A protein surface that mixes charged and greasy groups poses a double problem: a partner must cover the nonpolar atoms without stranding the polar ones away from water. The site considered here, on a putative pre-16S rRNA nuclease from Caldilineae, sets a leucine and a proline among several arginines and neutral polar residues, spread over loops and helices. All structures and binding outcomes described here come from computation, not measurement.

The target sequence is: MNPPETNPPGKLLAVDVGLARIGVAKCDPLGLAAHPLTVIHRTSRRADFAKLAQLVTEEEAQAVICGLPLNMDGSEGPQARSTRRWAERLAYALRTLVGRPIPVIFWDERLSTFAAQEWMAAHDLQRGQVAEDAVAAAVILQSYLDARRQPQPRDFGRIDLPPRDPAARDQDASKRTPIDRG

The starting design, a 94-residue minibinder, is: NEKLVKFRLKLAKLYKEKIAAQIEIKKLIKEGKKKEAEKILKDLVEAHKKVVKEIENDMDDMDDDDKDELQEIKSHLEWDIKYLEKLLKKVKAA

Co-folded model of the target and the binder:
Amino acid sequence: MNPPETNPPGKLLAVDVGLARIGVAKCDPLGLAAHPLTVIHRTSRRADFAKLAQLVTEEEAQAVICGLPLNMDGSEGPQARSTRRWAERLAYALRTLVGRPIPVIFWDERLSTFAAQEWMAAHDLQRGQVAEDAVAAAVILQSYLDARRQPQPRDFGRIDLPPRDPAARDQDASKRTPIDRG
Amino acid sequence: NEKLVKFRLKLAKLYKEKIAAQIEIKKLIKEGKKKEAEKILKDLVEAHKKVVKEIENDMDDMDDDDKDELQEIKSHLEWDIKYLEKLLKKVKAA
Repeated sequence: MNPPETNPPGKLLAVDVGLARIGVAKCDPLGLAAHPLTVIHRTSRRADFAKLAQLVTEEEAQAVICGLPLNMDGSEGPQARSTRRWAERLAYALRTLVGRPIPVIFWDERLSTFAAQEWMAAHDLQRGQVAEDAVAAAVILQSYLDARRQPQPRDFGRIDLPPRDPAARDQDASKRTPIDRG
Repeated sequence: NEKLVKFRLKLAKLYKEKIAAQIEIKKLIKEGKKKEAEKILKDLVEAHKKVVKEIENDMDDMDDDDKDELQEIKSHLEWDIKYLEKLLKKVKAA
């Protein structure tokens, strides 16, 4: 059994990346229960990432759980591929803006999306309400927390960047505006 | 970023309409109302194509970062068009 990379210390965020909004959830410090946190209304990647970096810093999050919108047959469509590209860009942005790497861990949204829809239907919540997105993120996070208590956790992938090279950081600062580093 | 917000909202609206349509189409096919299902799909395809064209018309007025993000929105719409066109073919064949 590999040593757990660590069961994160319970300070996690989760995101449900929608087409126009990003639902955000957090868990209690013990990592037992997920709660809706807020909704980010998307404007641009740069602005959205800055808001997420602020939340990561304020909540002292150790990782971000990112819902992965797979097709019903389990294949990745353009939404899932877009989410993976977005999450990679987010991981780079968080490393820069927070000042340290923040892992972005994918989680199958299908297992959590059905539960969120049933929960909202059972509570007579209308689709399209802004709070719905934050609830969906909380369902994703709760599913992750529940699965992490199992002895063999499922794996949907993660982005775990190394710390920035100090030489590259100095070069970027001297340019003022980052240019594609490849 | 006003253009990015506009097109993200249009994409989100079309997504909601697609989801609602998928439910209604299953019901219509069960009821033997094939032509009504075809109409819904045709209208959705045209609505998606209209937004793609609007994006193409607005693309040249943006900086490179915003163009890249808008291209991703366009790519989502184009995938949805292909998906809806395949579904329309299946409904016509049923």

From the binder's first helix, Leu4, Val5, Arg8, Leu11 and Tyr15 meet the target loops bearing Leu19 and Arg42 to Ser44. From its third helix, acidic residues pair with target Arg45, Arg46 and Arg89, while Trp79 rests on target Pro78. Each candidate makes one or more swaps in the template, the best binder design so far.

The first candidate changes leucine 11 to alanine, in the first helix, where the leucine lies against target Leu19. The swap is predicted to boost binding and enters the template. Alanine only grazes Leu19, and binder Tyr15 loses its contact there, but binder Arg8 gains packing against target Ala20 and a hydrogen bond to the backbone of target Thr43. A smaller side chain probably lets the helix settle better against the loops.

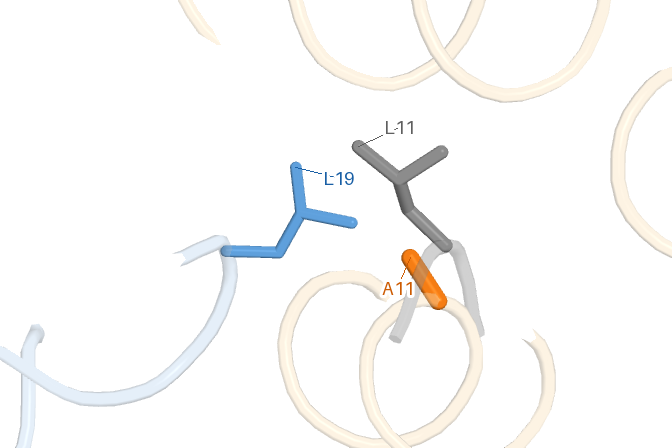
Leucine 11 to alanine beside target Leu19, with the old side chain in gray, the new one in orange and the target in blue. In every panel, a dashed line is a polar contact in that particular model; only those that persist from model to model count as bonds in the text.

Next, arginine 8 to histidine, alanine 11 to tyrosine and aspartate 80 to glutamate are made together. Arg8 hydrogen bonds to the target backbone at Leu19 and Thr43, while Ala11 and Asp80 brush target Leu19 and Gln79, respectively. The combination is computed to be highly unfavorable. No reliable bound arrangement emerges, so lost hydrogen bonds and crowding by tyrosine are only plausible explanations.

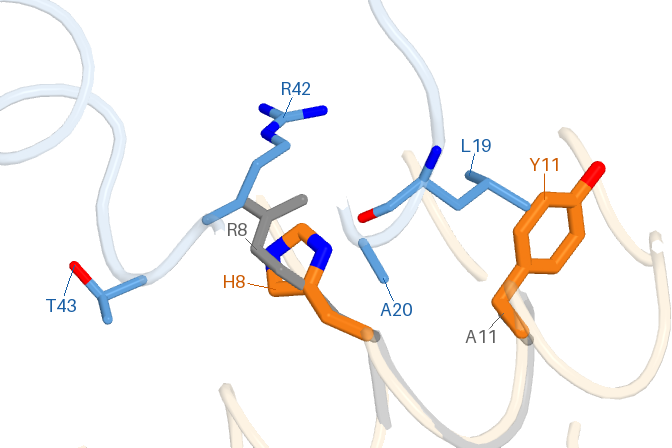
Arginine 8 to histidine and alanine 11 to tyrosine, overlaid on the template's pose near target Leu19, Ala20, Arg42 and Thr43.

In the third helix, one candidate combines glutamate 69 to aspartate, tryptophan 79 to glycine and aspartate 80 to glutamate. Glu69 lies against target Ser44 and Arg45, bonding to the latter's backbone; Trp79 covers target Pro78, Gln79 and Ser82; Asp80 just reaches Gln79. The set is predicted to boost binding, and all three swaps are kept. Asp69 retains the old contacts and adds a salt bridge to Arg45, Gly79 gives up most of the tryptophan's packing, and Glu80 meets Pro78. Binder Tyr15 now lies against target Leu19 and Gln79, although Arg8 loses its bond to Leu19. The new salt bridge may contribute, but no swap is tested alone.

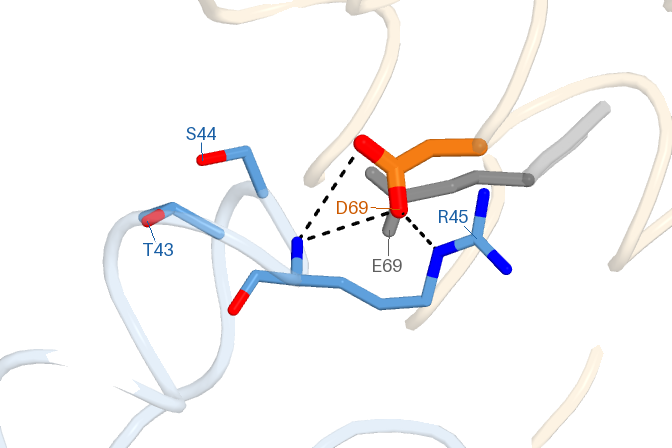
Glutamate 69 to aspartate, with target Thr43, Ser44 and Arg45.

Farther along that helix, tyrosine 83 to glutamate replaces a ring resting on target Pro78. Predicted binding is essentially unchanged, and the template stays. Glutamate also reaches Pro78, while binder His76 loses a hydrogen bond to target Ser82. The proline contact apparently does not require an aromatic ring.

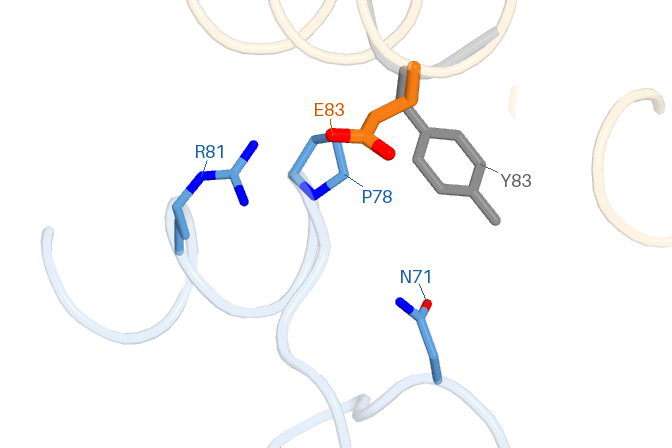
Tyrosine 83 to glutamate, with target Asn71, Pro78 and Arg81.

Leucine 4 to methionine alters a first-helix residue that sits against target Thr43 and Ser44. This swap is predicted to diminish binding sharply. Methionine keeps only a glancing contact with Thr43, and binder Tyr15 comes away from target Leu19. Although similar in size, branched leucine may fit this loop better than flexible, unbranched methionine.

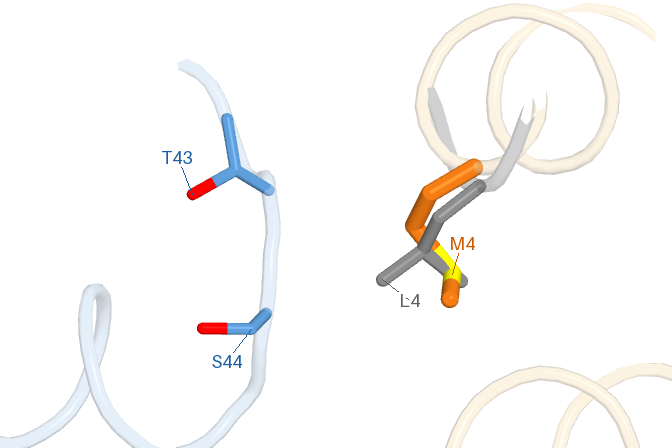
Leucine 4 to methionine, with target Thr43 and Ser44.

Isoleucine 81 to valine trims a third-helix residue that has no lasting contact with the target. The computed effect is neutral, and the swap is not adopted. Valine likewise stays out of the interface, which probably explains the indifference.

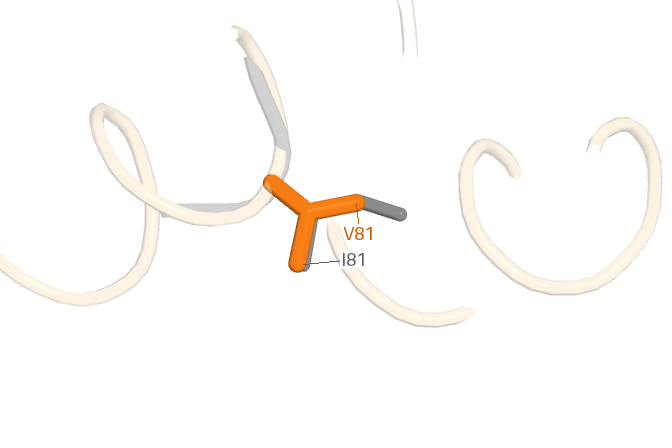
Isoleucine 81 to valine, with no target residue near enough to show.

Another candidate spans all three helices, with leucine 9 to glutamate, methionine 59 to isoleucine and leucine 88 to isoleucine. Leu9 skims target Ala20, and the other two make no persistent target contact. Binding is predicted to stay about level, leaving the template in place. Glu9 forms a salt bridge with target Arg21, both isoleucines remain uninvolved, and binder Asp68 loses a backbone hydrogen bond to target Arg45. The new ion pair may barely repay the cost of shedding water.

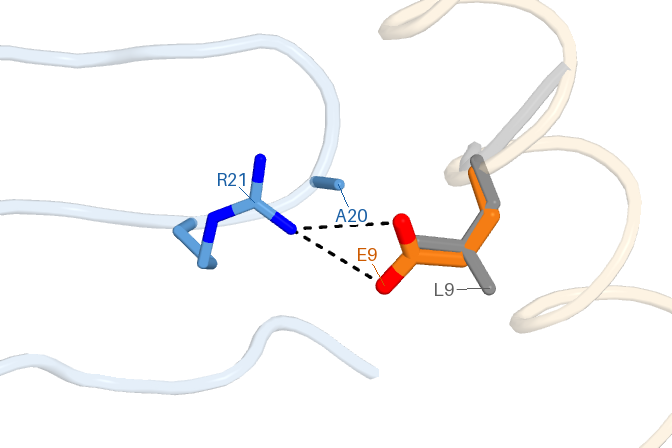
Leucine 9 to glutamate, with target Ala20 and Arg21.

Leucine 4 to phenylalanine is then paired with aspartate 68 to leucine. Leu4 contacts target Thr43 and Ser44, while Asp68, in the third helix, forms salt bridges with target Arg45 and Arg89. The pair is computed to be strongly unfavorable. Phenylalanine preserves the loop contacts, but Leu68 hardly reaches Arg45, and binder Glu72 loses its salt bridge to target Arg85. Removing a carboxylate beside these arginines is a likely cost, though the larger ring may also contribute.

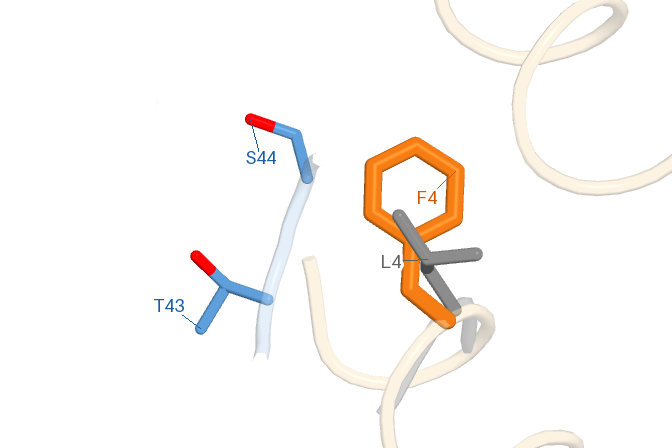
Leucine 4 to phenylalanine, with target Thr43 and Ser44.

Glutamate 80 to phenylalanine puts a ring in place of the side chain lying on target Pro78. It is predicted to diminish binding greatly. Phe80 leaves Pro78 and merely brushes target Leu19. Binder Arg8 regains its bond to Leu19, but Tyr15 loses its packing there and Glu72 parts from target Arg85. Such scattered changes suggest that the ring shifts the whole binder.

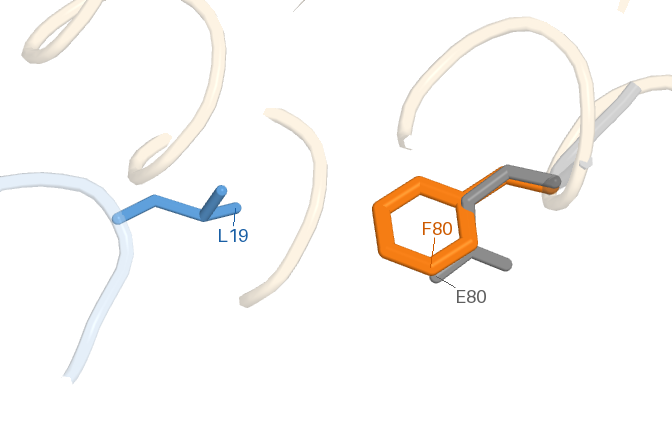
Glutamate 80 to phenylalanine near target Leu19, with the template overlaid on the new pose.

Leucine 4 to serine, arginine 8 to histidine and aspartate 68 to tyrosine come as a group. On the target, Leu4 meets Thr43 and Ser44, Arg8 meets Ala20, Arg42 and the Thr43 backbone, and Asp68 pairs with Arg45 and Arg89. The computed result is very unfavorable. The binder cannot be placed with confidence, perhaps because packing, hydrogen bonding and charge pairing are disturbed at once.

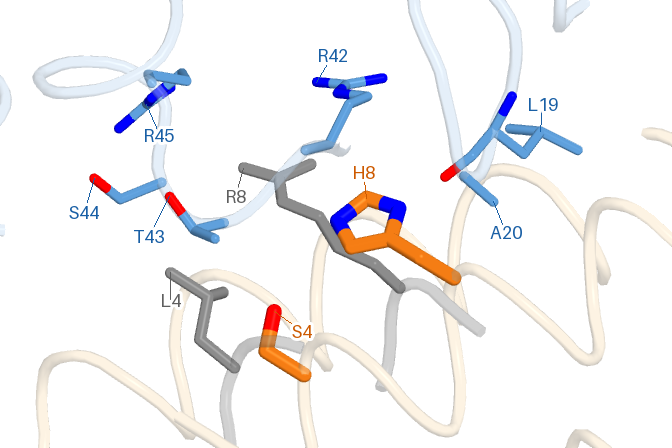
Arginine 8 to histidine and leucine 4 to serine, with target Leu19, Ala20 and Arg42 to Arg45.

Two earlier swaps return together, leucine 9 to glutamate and isoleucine 81 to valine. Leu9 lightly touches target Ala20, and Ile81 lies outside the interface. Predicted binding hardly moves, so neither is retained. Glu9 again pairs with target Arg21, and binder Glu72 gains a salt bridge to target Arg89. Additional ion pairs, it seems, need not bring a net benefit.

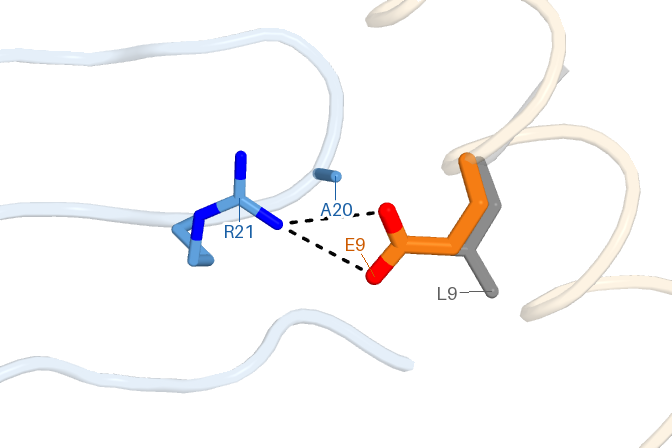
Leucine 9 to glutamate, beside target Ala20 and Arg21.

The next candidate carries tyrosine 15 to tryptophan, glutamate 72 to aspartate and histidine 76 to glutamate. Tyr15 and His76 both lie against target Leu19 and Gln79, with His76 hydrogen bonding to Gln79 and Ser82; Glu72 contacts target Arg45 and pairs with Arg85. Together the swaps are predicted to diminish binding severely. Trp15 keeps only Leu19, Asp72 pairs with Arg45 and Arg89, and Glu76 scarcely touches the histidine's former partners. Placing a charge beside nonpolar Leu19 may be costly, though the three effects cannot be separated.

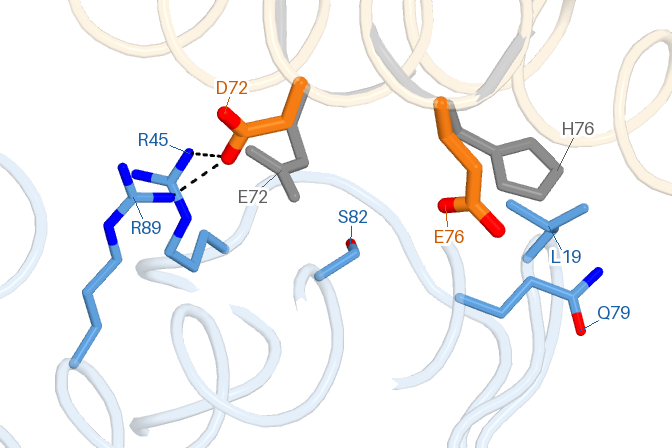
Histidine 76 to glutamate and glutamate 72 to aspartate near target Leu19, Arg45, Gln79, Ser82 and Arg89, with the template overlaid on the new pose.

Tyrosine 15 to histidine changes only the first-helix ring that contacts target Leu19 and Gln79. This swap is computed to be unfavorable. His15 still meets Leu19 and makes a hydrogen bond to Gln79, but binder His76 loses its bonds to target Gln79 and Ser82. The new bond may come at the expense of its neighbor's.

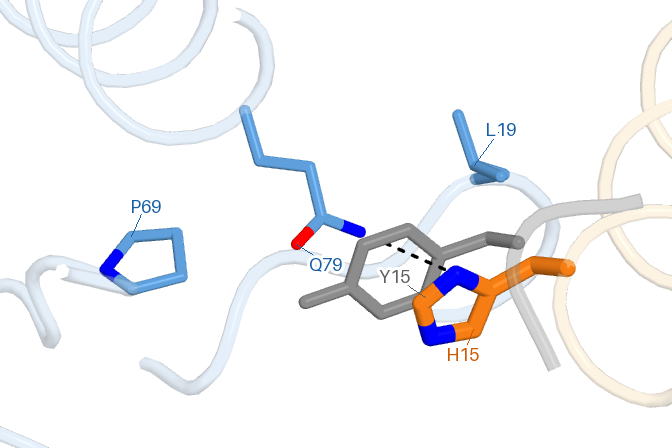
Tyrosine 15 to histidine, with target Leu19, Pro69 and Gln79.

Alanine 11 to phenylalanine enlarges a side chain that, in this template, nestles against target Leu19. Binding is predicted to diminish steeply, and no dependable model of the complex results. Given the earlier outcomes with leucine and tyrosine, the likely reason is too little room at position 11.

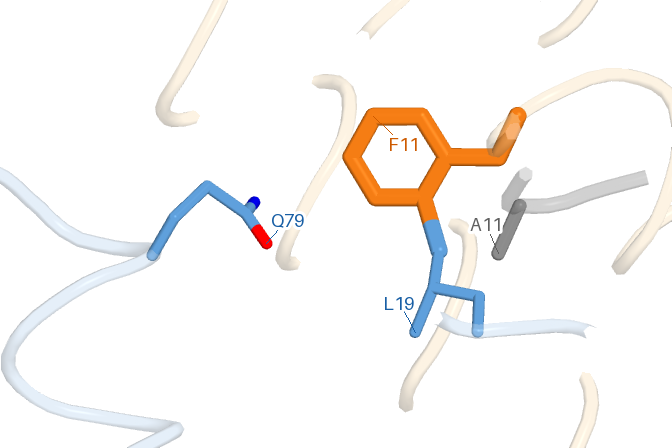
Alanine 11 to phenylalanine, with target Leu19 and Gln79.

Arginine 8 to serine and tyrosine 15 to threonine shorten two first-helix residues. Arg8 reaches target Ala20, Arg42 and Thr43, and Tyr15 reaches target Leu19 and Gln79. Computation finds the pair deeply unfavorable. The binder's position becomes uncertain, possibly because these short side chains cannot span the distance to the target.

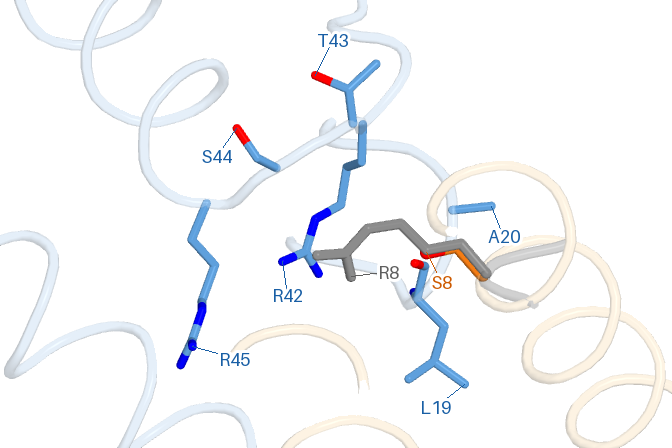
Arginine 8 to serine, overlaid on the template's pose near target Leu19, Ala20 and Arg42 to Arg45.

Alanine 11 to glycine is combined with histidine 76 to leucine. Both old residues contact target Leu19, and His76 also hydrogen bonds to target Gln79 and Ser82. The candidate is predicted to boost binding and becomes the template. Gly11 makes little contact, while Leu76 fits against Leu19, Pro78, Gln79 and Ser82. Binder Arg8 now rests on Leu19 and bonds to its backbone again, Glu80 gains a hydrogen bond to target Gln79, and Tyr15 leaves Leu19. Broader nonpolar packing, extra room at position 11, or both may outweigh the histidine's lost bonds.

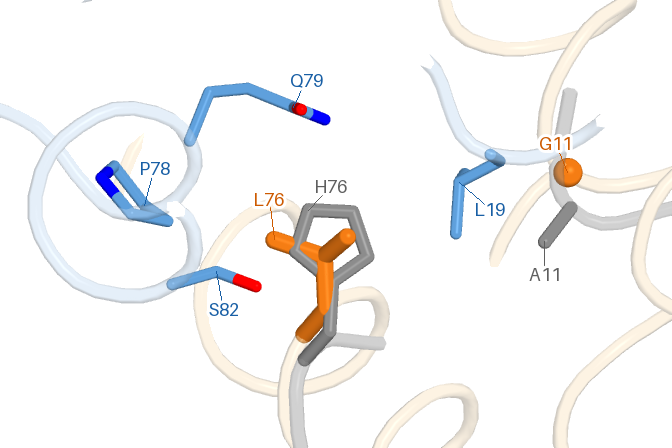
Histidine 76 to leucine and alanine 11 to glycine, with target Leu19, Pro78, Gln79 and Ser82.

Isoleucine 73 to valine shortens a third-helix residue that leans on target Leu19. The prediction shows no appreciable change, and isoleucine stays. Valine maintains the contact, so the extra carbon appears dispensable.

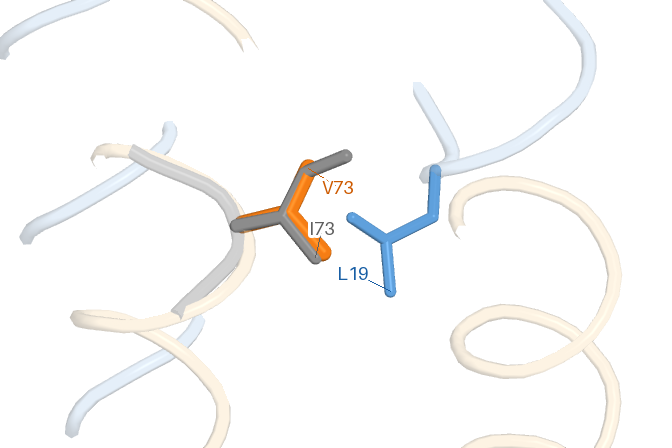
Isoleucine 73 to valine, with target Leu19.

The best design overall therefore differs from the start by Gly11, Asp69, Leu76, Gly79 and Glu80. Its predicted binding is far more favorable, and its interface is modelled with confidence.

Its sequence is: NEKLVKFRLKGAKLYKEKIAAQIEIKKLIKEGKKKEAEKILKDLVEAHKKVVKEIENDMDDMDDDDKDDLQEIKSLLEGEIKYLEKLLKKVKAA

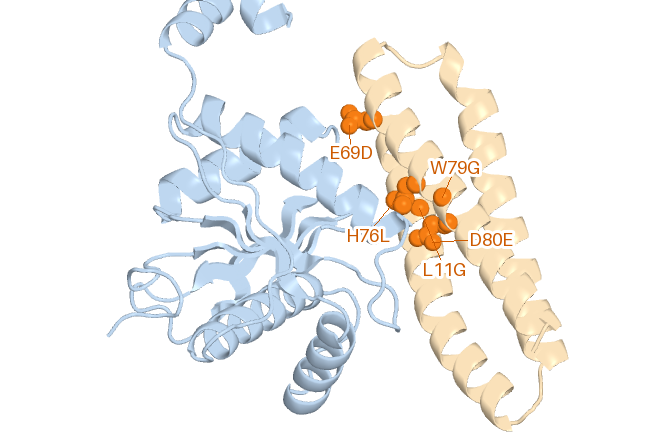
The whole final complex, with the target in pale blue, the binder in pale orange and side chains that differ from the start as orange spheres.

For this target, the predictions favor a binder that surrounds Leu19 without crowding it. On the first helix, that means leucine at position 4 against the target loop, alanine or glycine at 11, and tyrosine at 15 beside target Gln79. Binder Arg8 links the backbones of both target loops despite the nearby positive charge of target Arg42. Every candidate replacing it is computed to be much worse, although each also carries other swaps.

On the third helix, the predictions favor aliphatic side chains near target Leu19, with isoleucine or valine at 73 and leucine at 76, the latter tested only alongside Gly11. They favor carboxylates at 69 and 72, facing target Arg45, Arg85 and Arg89, and glutamate at 80 against target Pro78 and Gln79. They argue against bulk at 11, methionine at 4, histidine at 15 and phenylalanine at 80, and less certainly against a negative charge at 76 or removing the one at 68. An extra salt bridge to target Arg21 brings no predicted gain.